# Mutating a nanobody against a Tsukamurella quinol monooxygenase

The target is a quinol monooxygenase from Tsukamurella: MTVLVSAVVKPTAEGRAAVREAIATALPLVRQEPGCISYDAAENESEFFFIEQWASPEALKAHSSSPAFTAMVQAIGELLQEPLQVRTGLAL

The starting binder is a nanobody, numbered sequentially along its chain: QVQLVESGGGLVQAEGSLRLSCLVSGDWSSYFFIGWYRQAPGKQREFVARISLFGSTDYADSVRGRFTISKDNSKKTLYLQMGSLQPEDTAVYYCRLPGSDRYWGQGTQVTVSS

Modelled complex:
Amino acid sequence: MTVLVSAVVKPTAEGRAAVREAIATALPLVRQEPGCISYDAAENESEFFFIEQWASPEALKAHSSSPAFTAMVQAIGELLQEPLQVRTGLAL
Amino acid sequence: QVQLVESGGGLVQAEGSLRLSCLVSGDWSSYFFIGWYRQAPGKQREFVARISLFGSTDYADSVRGRFTISKDNSKKTLYLQMGSLQPEDTAVYYCRLPGSDRYWGQGTQVTVSS
């Protein structure tokens, strides 16, 4: 039932600071969403990435339309070099 | 590398319907959003609809309630069902992976006559 998620956000050089801020704003809000076990983001030289755990596929689906997630995606959507990439899977 | 090919455009009378398709070649399974944009003559491209990996949808206010975005993962195809078409919907419709200007289809023309 537990779902593991990884996501990659590759900002443009001009958009990096705005993307960082949008992610930082979203983190505490998403962590309070029903079924969020963990929601962590990191930044390296070229990208941001997320490592997430959700209690169920239903919780993850609800997250994908949540206010916090929707606001973050809206803020970053035109600041990326590449489209937002996500991988999901059931935990072994 | 992902390629996007639109089809299904054409000439239709006002109040009519059309269904657009976008065939996606390559591995699209990790891209979170896919959507439709349009460009009327002399106008900038504008957002029409998008669907997420998990099926959540978002629409421009001008098409909400008249258009429906959907996808069929087994056929790697994105759809736009357009109903109650008006002359103002006349445009070239593009399939796009949002977030980059590199992932646009070639477009399909929709012409709505009065």

Everything said here about structures and binding comes from computational prediction, and none of it has been measured.

## Round 1: S29->D and P98->L

Binder S29 in CDR1 grazes target V86, while P98 in CDR3 lies lightly against target P83 and L84. With both mutated, the nanobody is expected to be a much weaker binder than the starting design, which remains the current lead. The variant cannot be placed reliably on the target. Either the new charge or the loss of proline's backbone restraint could be responsible.

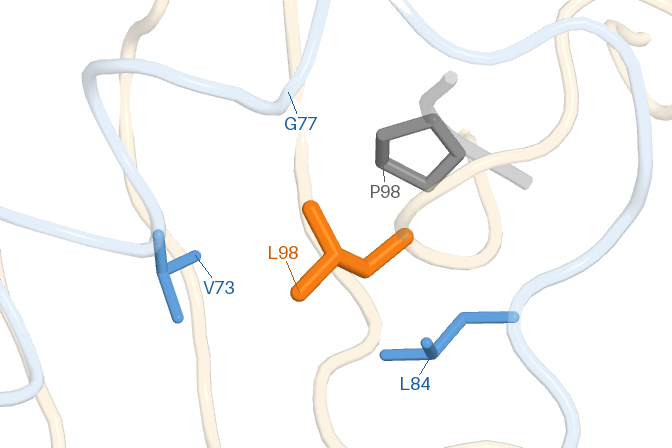
P98->L near target V73, G77 and L84, with the old side chain in gray, the new one in orange and target residues in blue. In every panel, a dashed line is a polar contact in that particular model; the text goes by what most predictions agree on, which may be fewer bonds.

## Round 2: Y103->F

Binder Y103, in CDR3, hydrogen-bonds to target E82 and rests on P83. Removing its hydroxyl is predicted to weaken binding, and tyrosine stays. The phenylalanine lies against target Q81, E82 and P83, and binder S100 gains a backbone hydrogen bond with target L80. These apparently do not make up for the lost bond to E82.

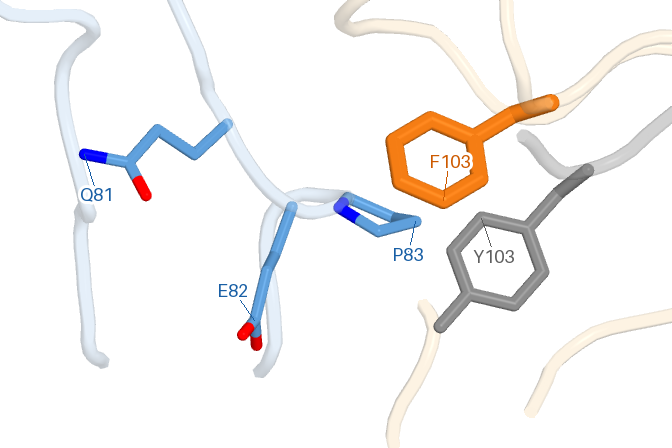
Y103->F with target Q81, E82 and P83.

## Round 3: Y103->R

The same tyrosine, with its hold on target E82 and P83, becomes arginine. The modelled interface deteriorates sharply, so the mutation is dropped. No dependable binding mode emerges. Arginine could in principle pair with E82, but it is probably a poor substitute for a flat ring against P83.

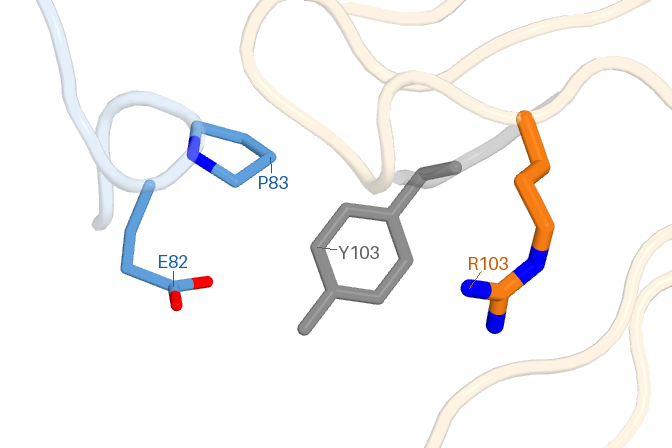
Y103->R overlaid on the earlier pose, beside target E82 and P83.

## Round 4: L53->G

Binder L53, in CDR2, makes only glancing contact with target V86. Replacing it with glycine is predicted to be strongly deleterious, and leucine is kept. The model no longer settles on a position for the nanobody. So light a contact hardly explains this, though glycine may loosen the loop that carries binder F54.

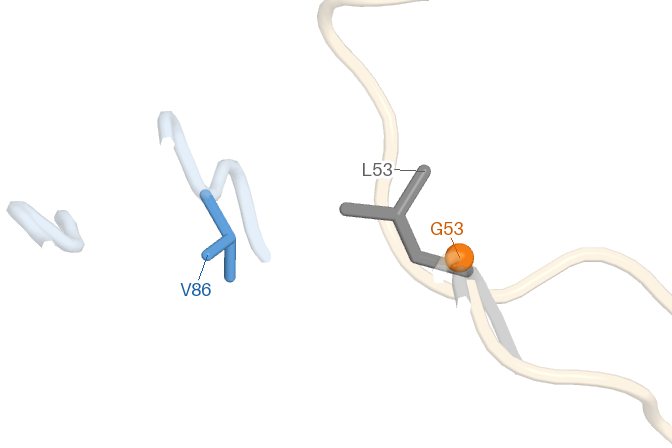
L53->G beside target V86.

## Round 5: Y31->V

In CDR1, binder Y31 leans on target P83 and Q85. Valine here is predicted to be neutral, and the current lead is unchanged. It only brushes target P83, L84 and Q85, while binder S100 picks up packing against P83. The large ring seems dispensable.

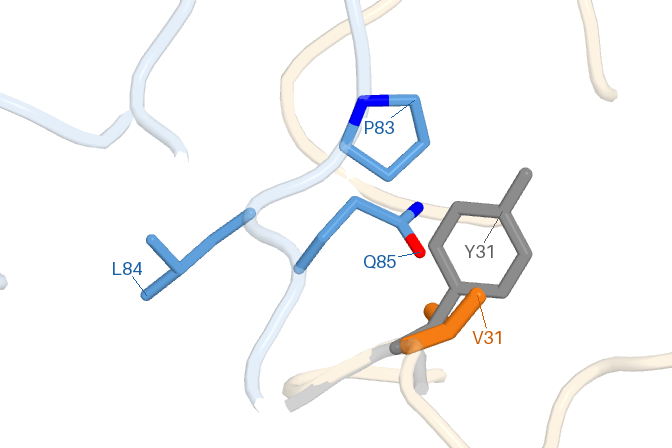
Y31->V with target P83, L84 and Q85.

## Round 6: P98->G

Binder P98, at the edge of target P83 and L84, is now changed by itself. The glycine variant is expected to be a far weaker binder and is discarded. It has no convincing docked arrangement. Trading the most constrained residue for the most flexible probably costs CDR3 its shape.

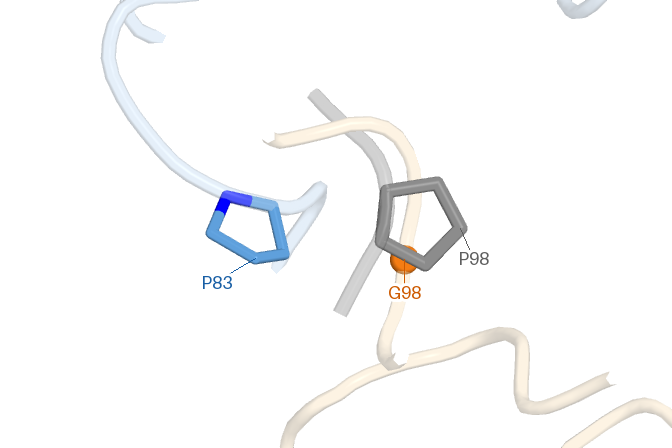
P98->G beside target P83.

## Round 7: S52->N

Binder S52, in CDR2, just reaches S64 on a target helix. With asparagine the modelled interface improves, and this variant becomes the current lead. N52 hydrogen-bonds to target S64, probably because the longer amide spans a gap that serine cannot. Binder F32 now also meets S64, and binder S100 settles against target P83.

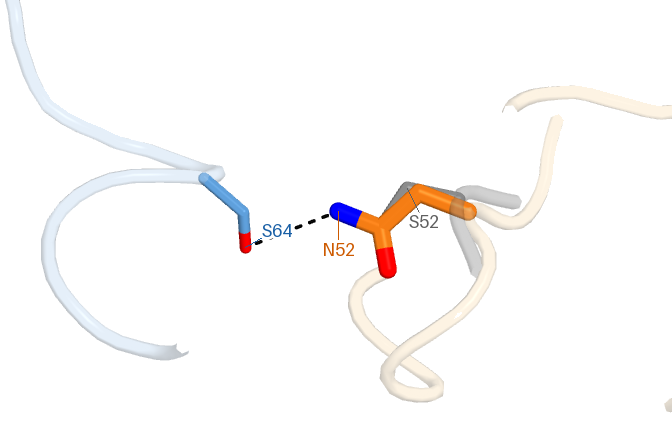
S52->N beside target S64.

## Round 8: F32->M and S100->Y

Binder F32, in CDR1, sits against target S64, F69, L84 and V86 and forms a backbone hydrogen bond with L84. Binder S100, in CDR3, hydrogen-bonds to the backbone of target Q81 and contacts E82 and P83. Together the mutations are predicted to weaken binding, and neither is kept.

Methionine preserves the contacts of F32. Y100 retains only P83, and binder Y103 loses its own packing on that proline. This suggests crowding in CDR3, although a cost from methionine cannot be excluded.

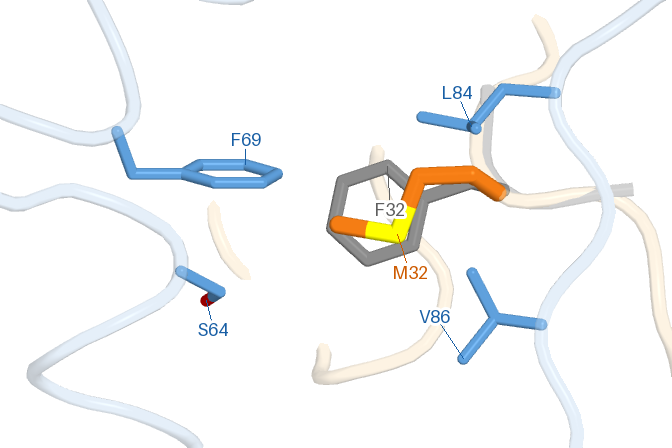
F32->M among target S64, F69, L84 and V86.

## Round 9: F54->R

Binder F54, in CDR2, nestles against target L60, K61 and S64 on the helix and T88 on a strand. Arginine is predicted to be highly deleterious, so phenylalanine stays. The complex becomes too uncertain to assign contacts. A positive charge is probably unwelcome beside K61, on a surface that suits a nonpolar ring.

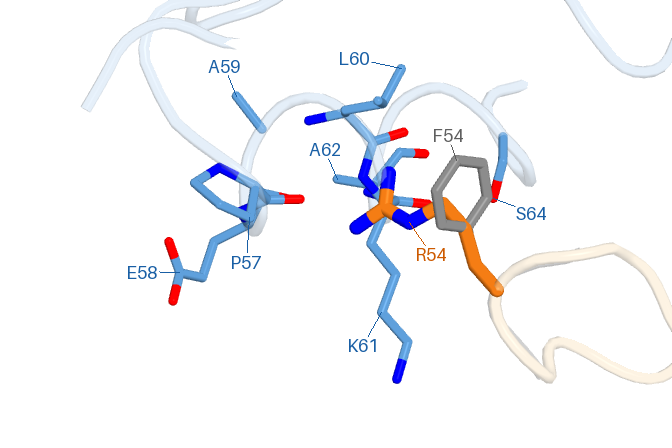
F54->R overlaid on the earlier pose, near target L60, K61, S64 and their neighbors.

## Round 10: S30->Y

In the current lead, binder S30 of CDR1 hydrogen-bonds to target Q85 and pairs backbone to backbone with V86. Tyrosine leaves predicted binding about the same and is not adopted. The backbone bond survives, and packing on target R87 replaces the bond to Q85. The main chain is probably what matters most here.

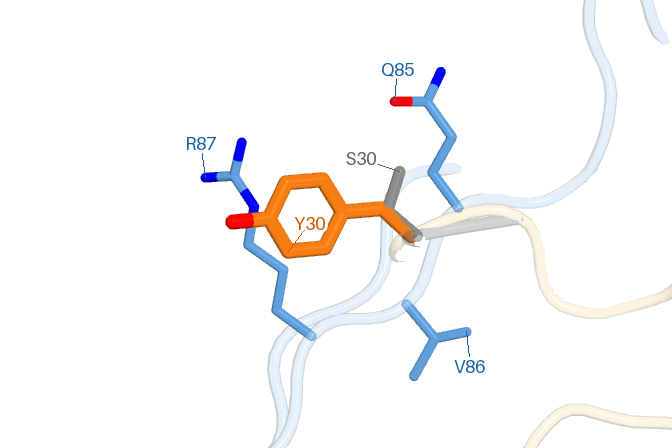
S30->Y along target Q85, V86 and R87.

## Round 11: Y103->I

Binder Y103, still hydrogen-bonded to target E82 and resting on P83, is changed to isoleucine. The result is expected to be a weaker binder, and the current lead stands. I103 makes no lasting contact with the target. Hydrophobicity alone seems insufficient without the reach of an aromatic ring.

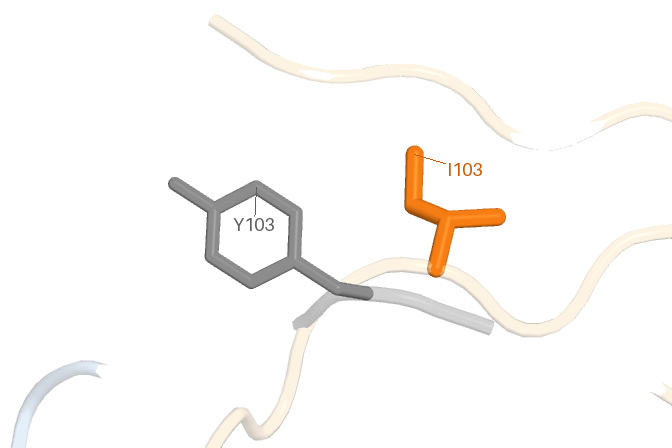
Y103->I with the old binder overlaid on the new pose, and no target residue close enough to draw.

## Round 12: R102->F

Binder R102, in CDR3, forms a salt bridge with target E82. The modelled interface deteriorates with phenylalanine, so arginine is retained. The ring finds no stable partner, and binder S100 loses its packing against E82. The likely cost is the charge pairing that holds CDR3 to this target loop.

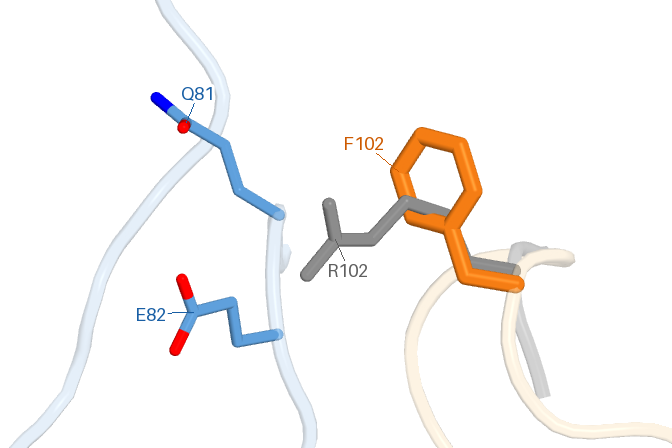
R102->F near target Q81 and E82.

## Round 13: N52->K and G99->D

Binder N52 holds the hydrogen bond to target S64, and G99 in CDR3 skims target G77 and the loop from L80 to P83. This pair is predicted to weaken binding greatly and is set aside. No trustworthy pose is found. Lysine may disrupt the S64 bond, and aspartate brings negative charge near target E82, but their effects cannot be separated.

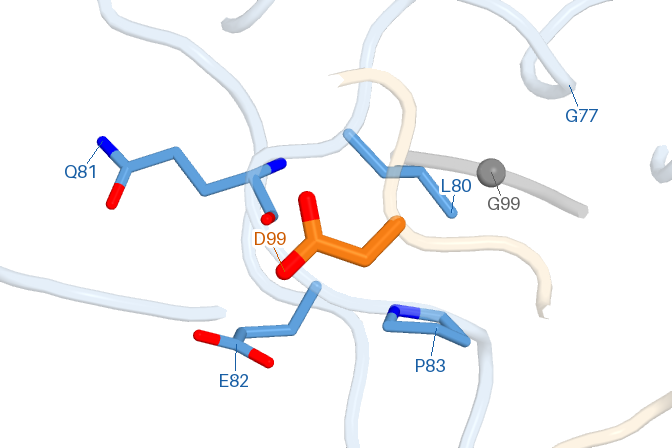
G99->D overlaid on the earlier pose, with target G77 and L80 through P83.

## Round 14: P98->R

Binder P98, with its faint contacts to target P83 and L84, becomes arginine. The modelled interface deteriorates badly, and proline is kept. R98 extends toward target V73, Q74 and G77 but only grazes them. Meanwhile binder S100 loses its hydrogen bond to the Q81 backbone and its packing on E82. As with glycine, the inference is that proline positions the neighboring CDR3 residues.

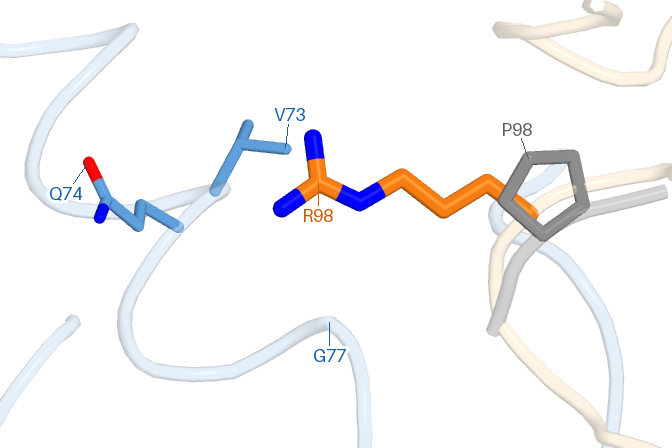
P98->R near target V73, Q74 and G77.

## Round 15: G99->L

Binder G99 has no side chain and only skirts target G77 and L80 through P83. With leucine, the nanobody is expected to be a much stronger binder, and it takes over as the current lead, with N52 carried along.

L99 fits against target V73, L80 and L84 and makes a backbone hydrogen bond with L80. Binder S100 now touches L80 and hydrogen-bonds to its backbone, while binder R102 meets target Q81. Leucine appears to fill a hydrophobic hollow between helix and loop that glycine leaves empty, which may also steady its neighbors.

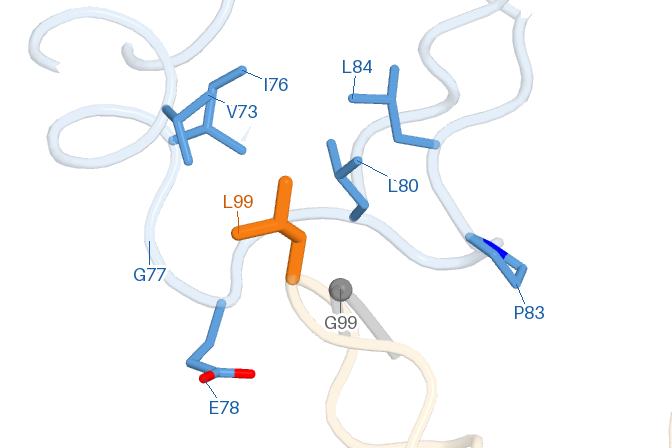
G99->L among target V73, I76, L80, L84 and nearby loop residues.

## Round 16: F32->H and F54->W

Binder F32 covers target S64, F69, L84 and V86, and binder F54 covers L60, K61, S64 and T88. Changing both rings is predicted to be severely deleterious, and neither mutation goes forward. The nanobody's placement becomes unreliable. Histidine may be too polar for its site or tryptophan too bulky, and this round cannot tell which.

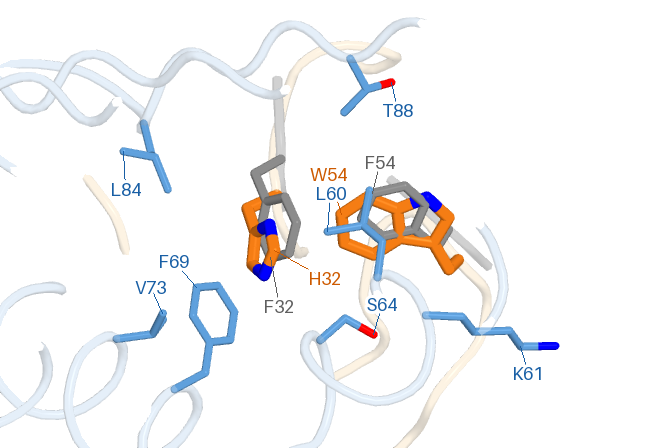
F32->H and F54->W with target L60, K61, S64, F69, V73, L84 and T88.

## Round 17: D101->R and Y103->F

Binder D101, in CDR3, lies just within reach of target E78 and L80. Binder Y103 rests on target E82 and P83, but in the current lead it no longer hydrogen-bonds to E82. The combination is predicted to be beneficial and becomes the new lead.

R101 lies along target E78 and forms a salt bridge with it, while F103 keeps the tyrosine's packing. Binder D27 gains a hydrogen bond to target Q85, though binder S100 and R102 lose their packing on L80 and Q81, respectively. Turning a like-charge pairing into an attractive one is a plausible source of the gain, but R101 is never tested alone. The hydroxyl at 103 may be cheaper to lose than in round 2 because its bond is already gone.

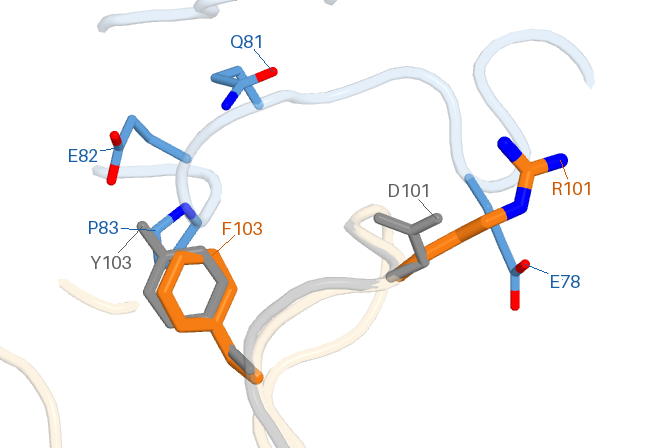
D101->R and Y103->F with target E78, Q81, E82 and P83.

## Round 18: R96->K

Binder R96, in CDR3, also forms a salt bridge with target E78. Lysine is predicted to be neutral, and the current lead keeps arginine. K96 has no persistent target contact, so this bridge seems expendable, perhaps because binder R101 already engages E78.

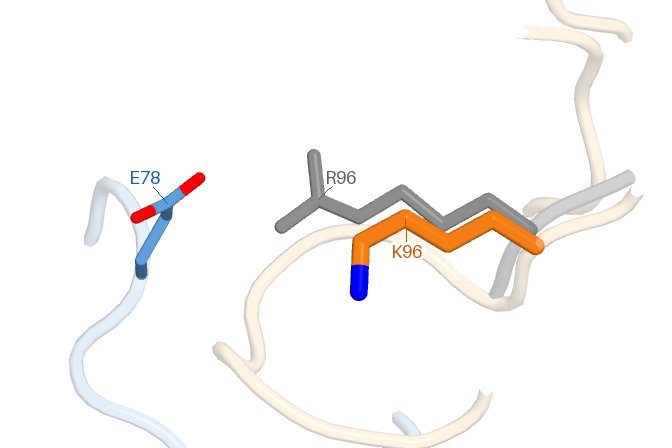
R96->K near target E78.

## Round 19: F54->I

Binder F54, spanning target L60, K61, S64 and T88, becomes isoleucine. This is predicted to weaken binding substantially and is rejected. I54 reaches only L60 and K61. CDR1 suffers too: binder D27 loses its bond to target Q85, S30 its packing on Q85, and F32 its contact with S64. The phenyl ring probably helps seat the whole nanobody by bridging helix and strand.

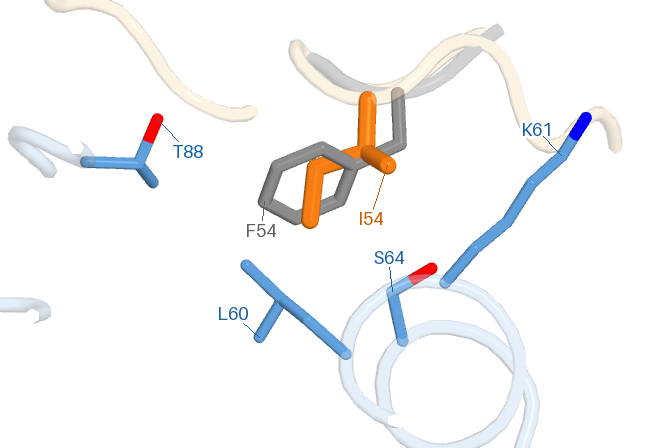
F54->I with target L60, K61, S64 and T88.

## The final design

The best design is the lead from round 17, carrying S52->N, G99->L, D101->R and Y103->F. Its interface is confidently modelled, and it is expected to be a much stronger binder than the starting nanobody.

Its sequence is: QVQLVESGGGLVQAEGSLRLSCLVSGDWSSYFFIGWYRQAPGKQREFVARINLFGSTDYADSVRGRFTISKDNSKKTLYLQMGSLQPEDTAVYYCRLPLSRRFWGQGTQVTVSS

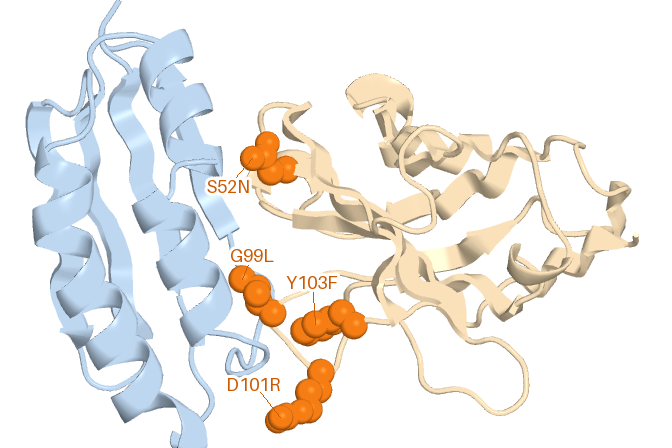
The final complex, with the target in pale blue, the binder in pale orange and the mutated side chains as orange spheres.

## What this target wants from a binder

The predictions favor nonpolar side chains that fit closely between the target's helices and its loop and strand. Leucine at binder position 99, against target V73, I76, L80 and L84, gives the largest predicted gain. Binder F54 bridges target L60, K61 and S64 to T88, and neither arginine nor isoleucine can stand in for it. Binder F32 covers target F69, L84 and V86, though its replacements are only tested alongside other mutations.

Hydrogen bonds line up these contacts. The backbones of binder S30, F32 and L99 pair with target V86, L84 and L79 and L80, respectively, and asparagine at binder position 52 reaches target S64. Along the target's acidic loop, the models favor arginine at binder position 102 for E82 and probably at 101 for E78, with an aromatic ring at 103 over P83. Binder positions 30, 31 and 96 tolerate the substitutions tried.

The predictions argue against replacing binder P98 or stripping L53 to glycine, since both seem to support loop shape despite their light contacts. They also disfavor positive charge at binder position 54 and, less certainly, negative charge at 99 or bulk at 100.